User: The target is a YraN family protein from Sessilibacter corallicola.

Target sequence: MIDGKSAEAYALDYLCTQKLVFVEKNYRCRGGEIDLIMLDDSDLVFIEVKFRSYSGYGTAAEMVSVAKQRKIIHATQVFLANHTKYANFNCRFDVFAIEGKQKETMNVSWIKNAFLS

Starting binder: SRELVELVKSDPVEAIERIKRMSSDEALEAVREIVDNLDSTERLVLLVYNLIYFAKNYALAREAARYAFERGLISEEQYRYLVRLADEEERQ

Modelled complex:
């Protein structure tokens, strides 16, 4: 059975097997937070993990609210200020969406470049 | 060393970069020290992922997993899974 905490662990495992490199998880600062930070070659990827325990009708596109986007972008700016080795990296914002209760039947969507800064 | 264990927690990418510059004997010793002193099974598994997919040091990844299993830090199922990932990636 999967829940919000195990959804992040699942996403991290999945993304690592897709050859993304782990940088940080659950990064928090005043005014924002980022679920996962990973490298995809020379791209720094900031990932919002979304989980819904059921896969009902309508698998609408997973959108991150404008308010949440602003918080993620703010946290990204703080992260970059504290990790200057990434100053010249491209940054992108992805959404990793999981629908369903059971690992065997859950639906996974990895939406690259889900929003722009 | 103690600095490397702390680096695995604070800057895992840099930790792997340092391991990549070590000799095989040094890297093996470093990985065993990390396994002995890292308080997080999750971060240990992430170290193994980064050894597989970033460092591409499959032998070291398998040894890290084996040593963690020997020390009772991961289950046999987790150990076999990590070894399978290393084997699969090595074949690519």
């Amino acid at each position: 059975m999967i829940d919000g905490k195990s959804a992040e662990a699942y996403a991290l495992d999945y993304l690592c097997t897709q050859k993304l490199v782990f940088v940080e998880k659950n990064y928090r600062c005043r005014g924002g937070e980022i679920d996962l930070i990973m490298l995809d070659d020379s791209d720094l990827v900031f990932i919002e993990v979304k989980f819904r325990s059921y896969s009902g009708y309508g698998t609408a596109a997973e959108m991150v609210s404008v308010a949440k986007q602003r918080k993620i972008i703010h946290a990204t700016q703080v992260f970059l200020a504290n990790h200057t080795k990434y100053a010249n990296f491209n940054c992108r914002f992805d959404v990793f969406a999981i629908e369903g209760k059971q690992k065997e039947t859950m639906n996974v969507s990895w939406i690259k470049n889900a929003f722009l800064s | 060393s103690r600095e490397l264990v702390e680096l695995v927690k604070s800057d895992p990418v840099e930790a792997i970069e340092r391991i990549k510059r070590m000799s095989s004997d040094e890297a093996l010793e470093a990985v065993r020290e990390i396994v002995d002193n890292l308080d997080s099974t999750e971060r240990l598994v992430l170290l193994v992922y980064n050894l597989i997919y970033f460092a591409k040091n499959y032998a070291l990844a398998r040894e890290a997993a084996r040593y963690a299993f020997e020390r009772g830090l991961i289950s046999e199922e987790q150990y076999r899974y990590l070894v399978r990932l290393a084997d699969e990636e090595e074949r690519q």

Model: All structures and binding outcomes here come from computational prediction, with nothing measured.

User: What does Y49F do to the binder?

Model: It is predicted to bind worse than the starting design, which remains the baseline. Y49, in the binder's fourth helix, lies against the target's D13 and C16 and hydrogen-bonds to D13. Phenylalanine keeps the ring but lacks the hydroxyl, and no reliable binding pose emerges, suggesting that this polar tip helps position the helix.

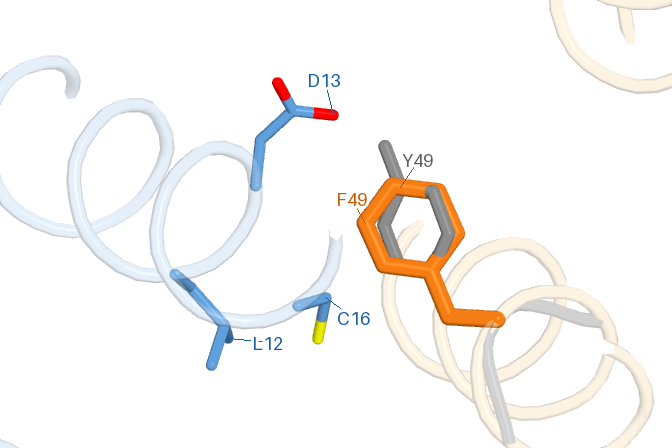
Y49F is overlaid on the baseline pose near target L12, D13 and C16, with the old side chain gray, the new one orange and target residues blue. Dashes in these pictures mark polar contacts in a single prediction; the text goes by what most predictions agree on, which may be fewer bonds.

User: What about V13I+L46F+F54V?

Model: This candidate underperforms in silico and is dropped. In the baseline, binder V13 touches target V23 and L39, binder L46 rests on target L12 and F22, and binder F54 covers target V21. The replacements are all hydrophobic, yet the docking becomes uncertain. Shape may therefore matter as well as greasiness, though no single mutation can be blamed.

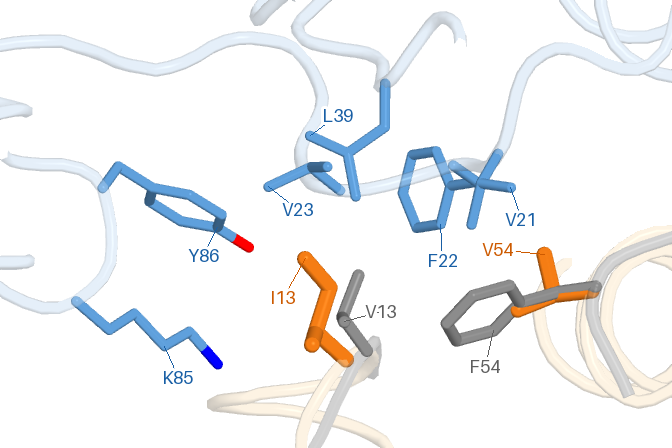
V13I and F54V are placed on the baseline pose beside target V21, F22, V23 and L39.

User: How does I16M+Y53Q+F54Y fare?

Model: It is expected to enhance affinity and becomes the baseline. Binder position 16 makes no consistent contact before or after. At 53, tyrosine lay across target C16, T17 and K19, whereas the slimmer glutamine rests only on K19. Y54 keeps the contact with target V21 and also reaches L39.

Elsewhere, binder Y49 gains hydrogen bonds to the backbone of target C16 and L20, and binder V13 leaves target V23 and touches K85. The fourth helix may be settling more comfortably, but the credit belongs to the set.

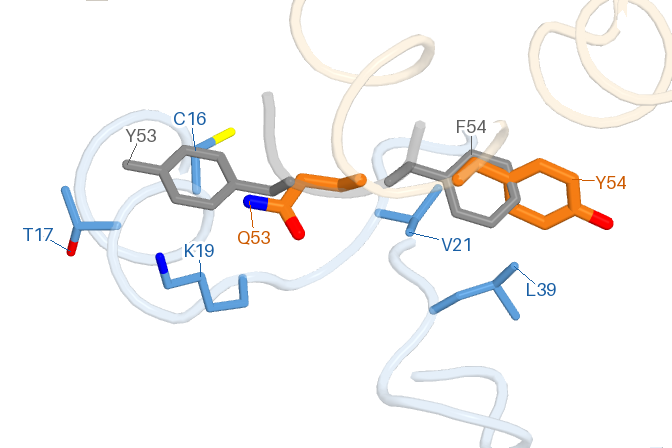
Y53Q and F54Y are shown with target C16, T17, K19, V21 and L39.

User: And D11E+L46Q+N50D?

Model: Predicted binding is far worse, with no dependable pose, so the baseline stays. Binder D11 forms a salt bridge with target K85, and glutamate changes its reach. L46Q puts a polar group against the target's hydrophobic L12 and F22. Binder N50 hydrogen-bonds to the backbone of target F22, and aspartate lacks its side-chain hydrogen donor. Any of these could contribute.

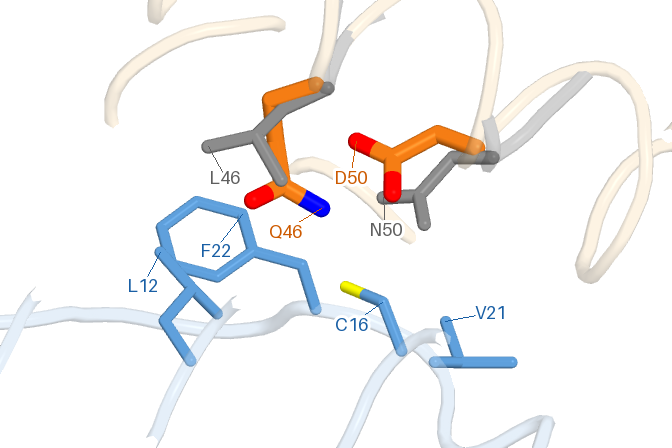
L46Q and N50D are superimposed on the baseline pose near target L12, C16, V21 and F22.

User: What happens with V13E+E42D+Q53Y?

Model: It underperforms badly in silico and is discarded, with no convincing placement on the target. V13E puts a charge where valine touched target K85, close to a hydrophobic patch. E42D shortens the side chain that lies along target K25 and pairs with its charge. Q53Y restores the starting residue beside target K19. Since the starting design docks with that tyrosine, the other mutations are likelier suspects.

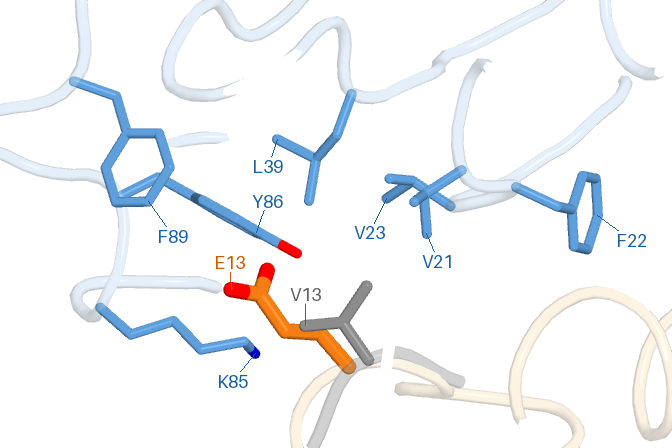
V13E is laid onto the baseline pose among target V23, L39, K85 and Y86.

User: What about Q53E alone?

Model: It is expected to reduce affinity sharply and is not kept. Binder Q53 rests against target K19, so an acid might seem a natural partner, yet the candidate has no trustworthy pose. The baseline contact does not explain this. One possibility is that a charge is costly to bury here, or is repelled by binder E89, which already pairs with that lysine.

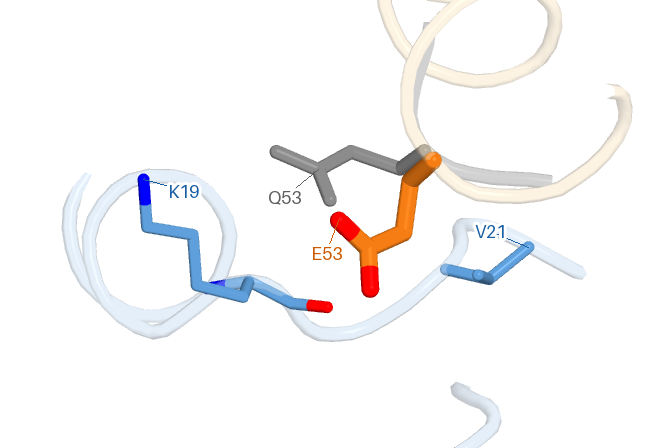
Q53E is overlaid on the baseline pose next to target K19 and V21.

User: How does Y54N do?

Model: This candidate is predicted to bind much worse, leaving Y54 in place. The tyrosine covers target V21 and L39, while with asparagine no clear docking is found. A short, polar side chain probably cannot replace a broad ring against this hydrophobic surface.

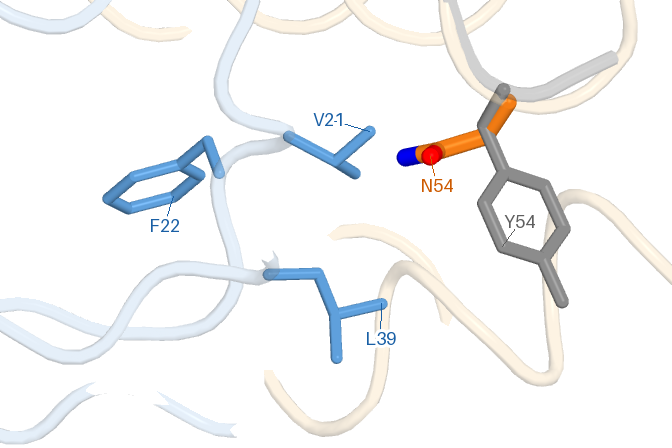
Y54N is placed on the baseline pose facing target V21, F22 and L39.

User: And P12F+E42Q+Y49F?

Model: The expected loss of affinity is large, and the set is dropped. Binder P12, in the second helix, fits against target F22 and V23, where phenylalanine would need more room. E42Q removes the charge that pairs with target K25. Y49F removes the hydroxyl bonded to the backbone of target C16 and L20. No reliable pose remains to separate these effects, although Y49F was already unfavorable alone in the starting design.

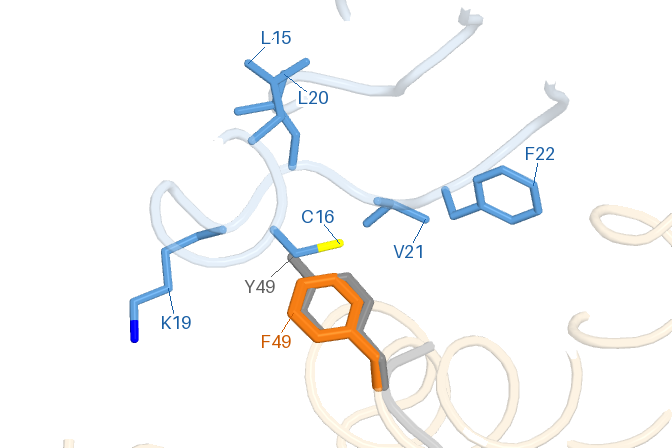
Y49F is superimposed on the baseline pose near target C16, K19, L20 and F22.

User: What does E42N do?

Model: It underperforms by a wide margin in silico, so glutamate stays. Binder E42 both lies along target K25 and forms a salt bridge with it. Asparagine is shorter and neutral, and the binder no longer finds a well-defined pose. Charge, reach or both appear to matter here.

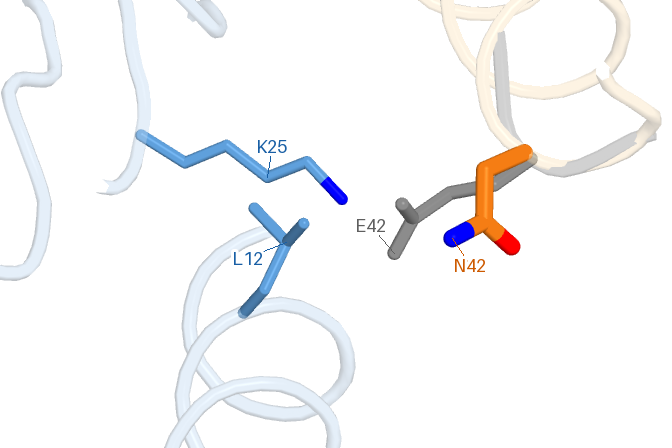
E42N is laid onto the baseline pose beside target L12 and K25.

User: What about P12W+Y49W+Y54F?

Model: Binding is predicted to be far worse, with uncertain docking, and the baseline holds. Tryptophan at binder 12 may crowd target F22 and V23. At binder 49, it cannot place a hydroxyl by the backbone of target C16 and L20. Y54F returns to the starting ring over target V21, so it seems the mildest change, but none is isolated.

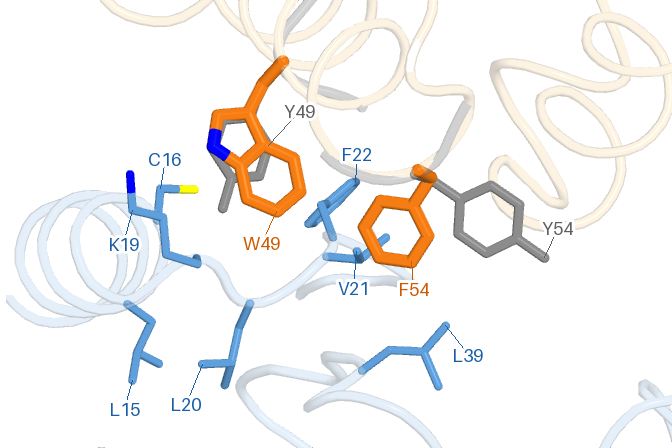
Y49W and Y54F are overlaid on the baseline pose with target C16, L20, V21 and L39.

User: How does S40D+L73I+Y79F fare?

Model: It strongly outperforms the baseline in silico and takes its place. Binder positions 40 and 73 lie in loops and 79 in the sixth helix, and none touches the target consistently before or after.

The differences appear elsewhere. Binder R43 gains a salt bridge with target E24, though it also approaches the like-charged K25, and binder N50 now nestles against target F22. Binder Y54 loses target L39, and binder E89 no longer lies snugly along target K19. The mutations may adjust the binder's own helices, but the contacts do not establish why the gain is so large.

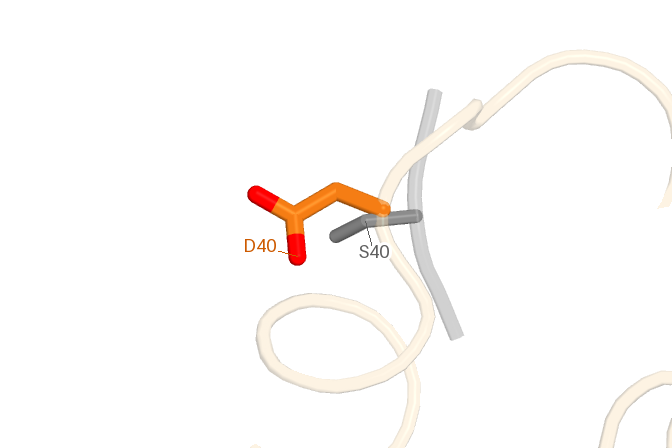
S40D is shown with no target residue close enough to draw.

User: And N50W?

Model: A steep drop in affinity is expected, so it is not carried forward. Binder N50 touches target F22 and hydrogen-bonds to its backbone. With tryptophan, the binder adopts a different pose, in which W50 bonds to the backbone of target N113 and rests on N113 and L116. The large ring probably does not fit where the small amide meets the target's strand.

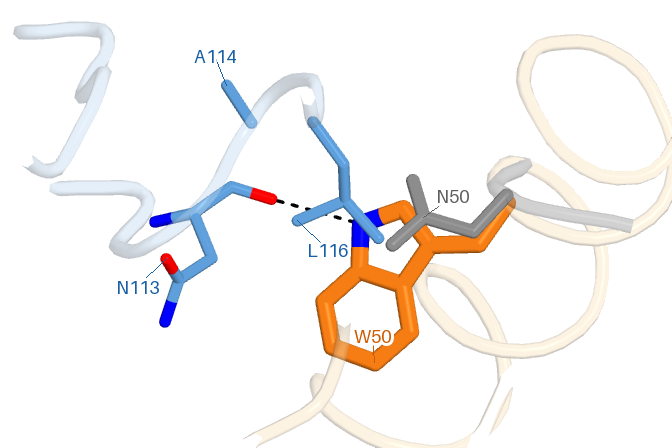
N50W is shown near target N113, A114 and L116, with the old binder laid onto the new pose.

User: What happens with D11G+E14D+E89Q?

Model: This candidate is predicted to bind much worse and is set aside. In the baseline, binder D11 and E14 form salt bridges with target K85, and binder E89 with target K19. The candidate docks differently: G11 only grazes target K112 and N113, D14 hydrogen-bonds to N113, and Q89 brushes target R70. Removing or shortening these acids together plausibly loosens the charge pairing that orients the binder.

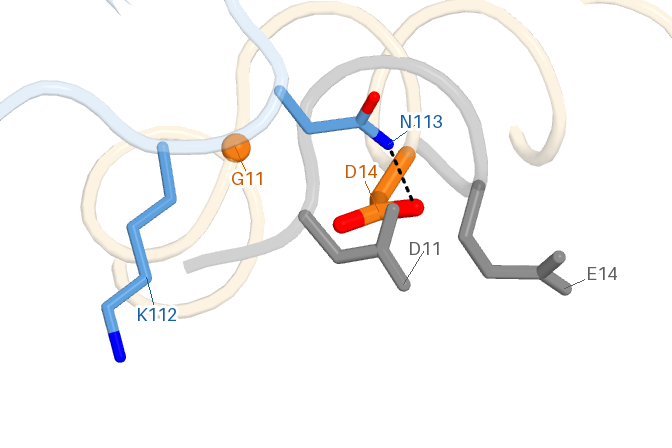
D11G and E14D are shown near target K112 and N113, with the old binder laid onto the new pose.

User: What does Q78K do?

Model: It is expected to enhance affinity and joins the baseline. Q78, in the binder's sixth helix, has no steady partner, whereas lysine forms a salt bridge with target D13. Binder Y49 also gains contact with target T17. A long, positive side chain reaching an acid on the target's helix is the likely source of the benefit.

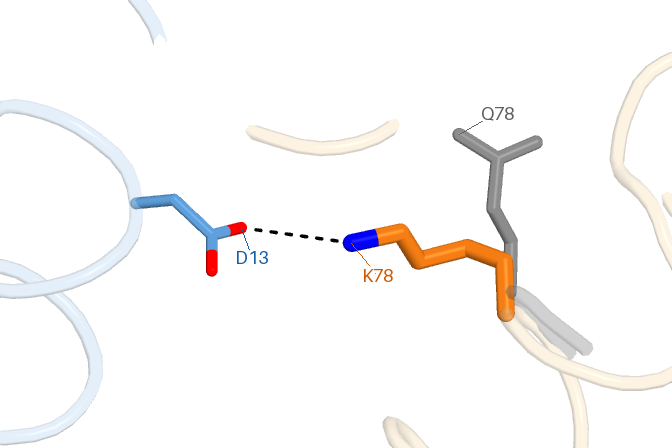
Q78K is shown with target D13.

User: How about D11A?

Model: It underperforms severely in silico, and aspartate is retained. Alanine cannot make the salt bridge from this binder loop to target K85, and no dependable pose is found even with binder E14 still present. The bridge seems important, although aspartate may also stabilize the start of the binder's second helix.

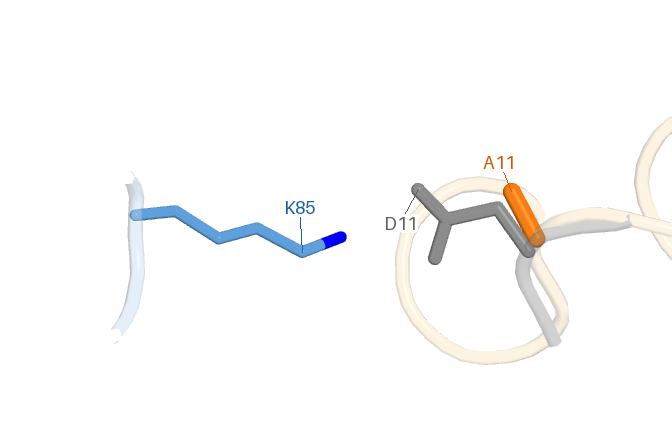
D11A is placed on the baseline pose beside target K85.

User: And R43Q+Q53L+E89D?

Model: Predicted binding is about the same, so the baseline is kept. R43Q gives up the salt bridge with target E24 but relieves the like-charge approach to K25, and only skims target F22 and K25. L53 still rests on target K19 but loses the hydrogen bond that Q53 makes to the target's C16 backbone in this baseline. D89 preserves the salt bridge with K19.

Elsewhere, binder V13 and L85 gain contact with target V23 and K19, respectively. Binder Y49 leaves target T17, binder N50 lies less closely against target F22, and binder Q92 loses its hydrogen bond to target K19. Gains and losses may simply cancel.

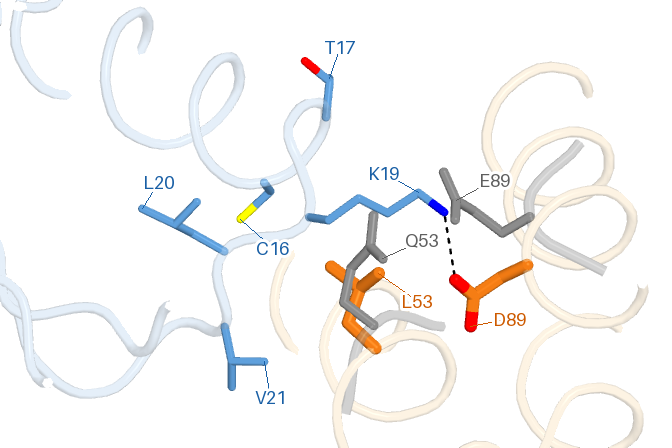
Q53L and E89D are shown with target C16, T17, K19, L20 and V21.

User: Which design is best overall?

Model: It is the one carrying I16M+S40D+Y53Q+F54Y+L73I+Q78K+Y79F. It is predicted to bind far better than the starting design, with a confidently modelled interface.

Final binder: SRELVELVKSDPVEAMERIKRMSSDEALEAVREIVDNLDDTERLVLLVYNLIQYAKNYALAREAARYAFERGIISEEKFRYLVRLADEEERQ

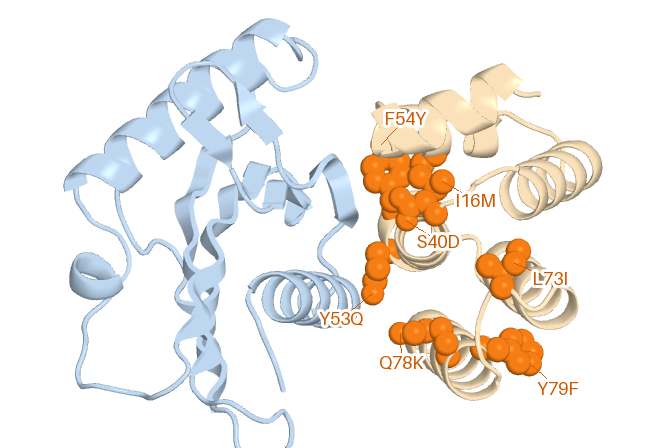
The whole final complex shows the target in pale blue, the binder in pale orange and the side chains that differ from the start as orange spheres.

User: What does this target want from a binder?

Model: The predictions favor a close-fitting center built on the binder's fourth helix. Y49 offers a ring and hydroxyl to the target's helix around D13 and C16, N50 a small amide to the target's F22 backbone, and Y54 an aromatic cover for target V21. Binder P12 and L46 supply compact hydrophobic contacts around target F22, though they were only varied alongside other mutations. Position 53 appears to accept neutral glutamine or leucine against target K19.

Around that center, the predictions favor complementary charges: binder D11 and E14 for target K85, binder E42 for target K25, binder K78 for target D13, and an acid at binder 89 for target K19. The bridge from binder R43 to target E24 looks more negotiable, and positions outside the interface can matter too.

The predictions argue against removing the hydroxyl at binder 49, putting a bulky ring at 50, a negative charge at 53 or a small polar residue at 54, and stripping the acids from 11 or 42.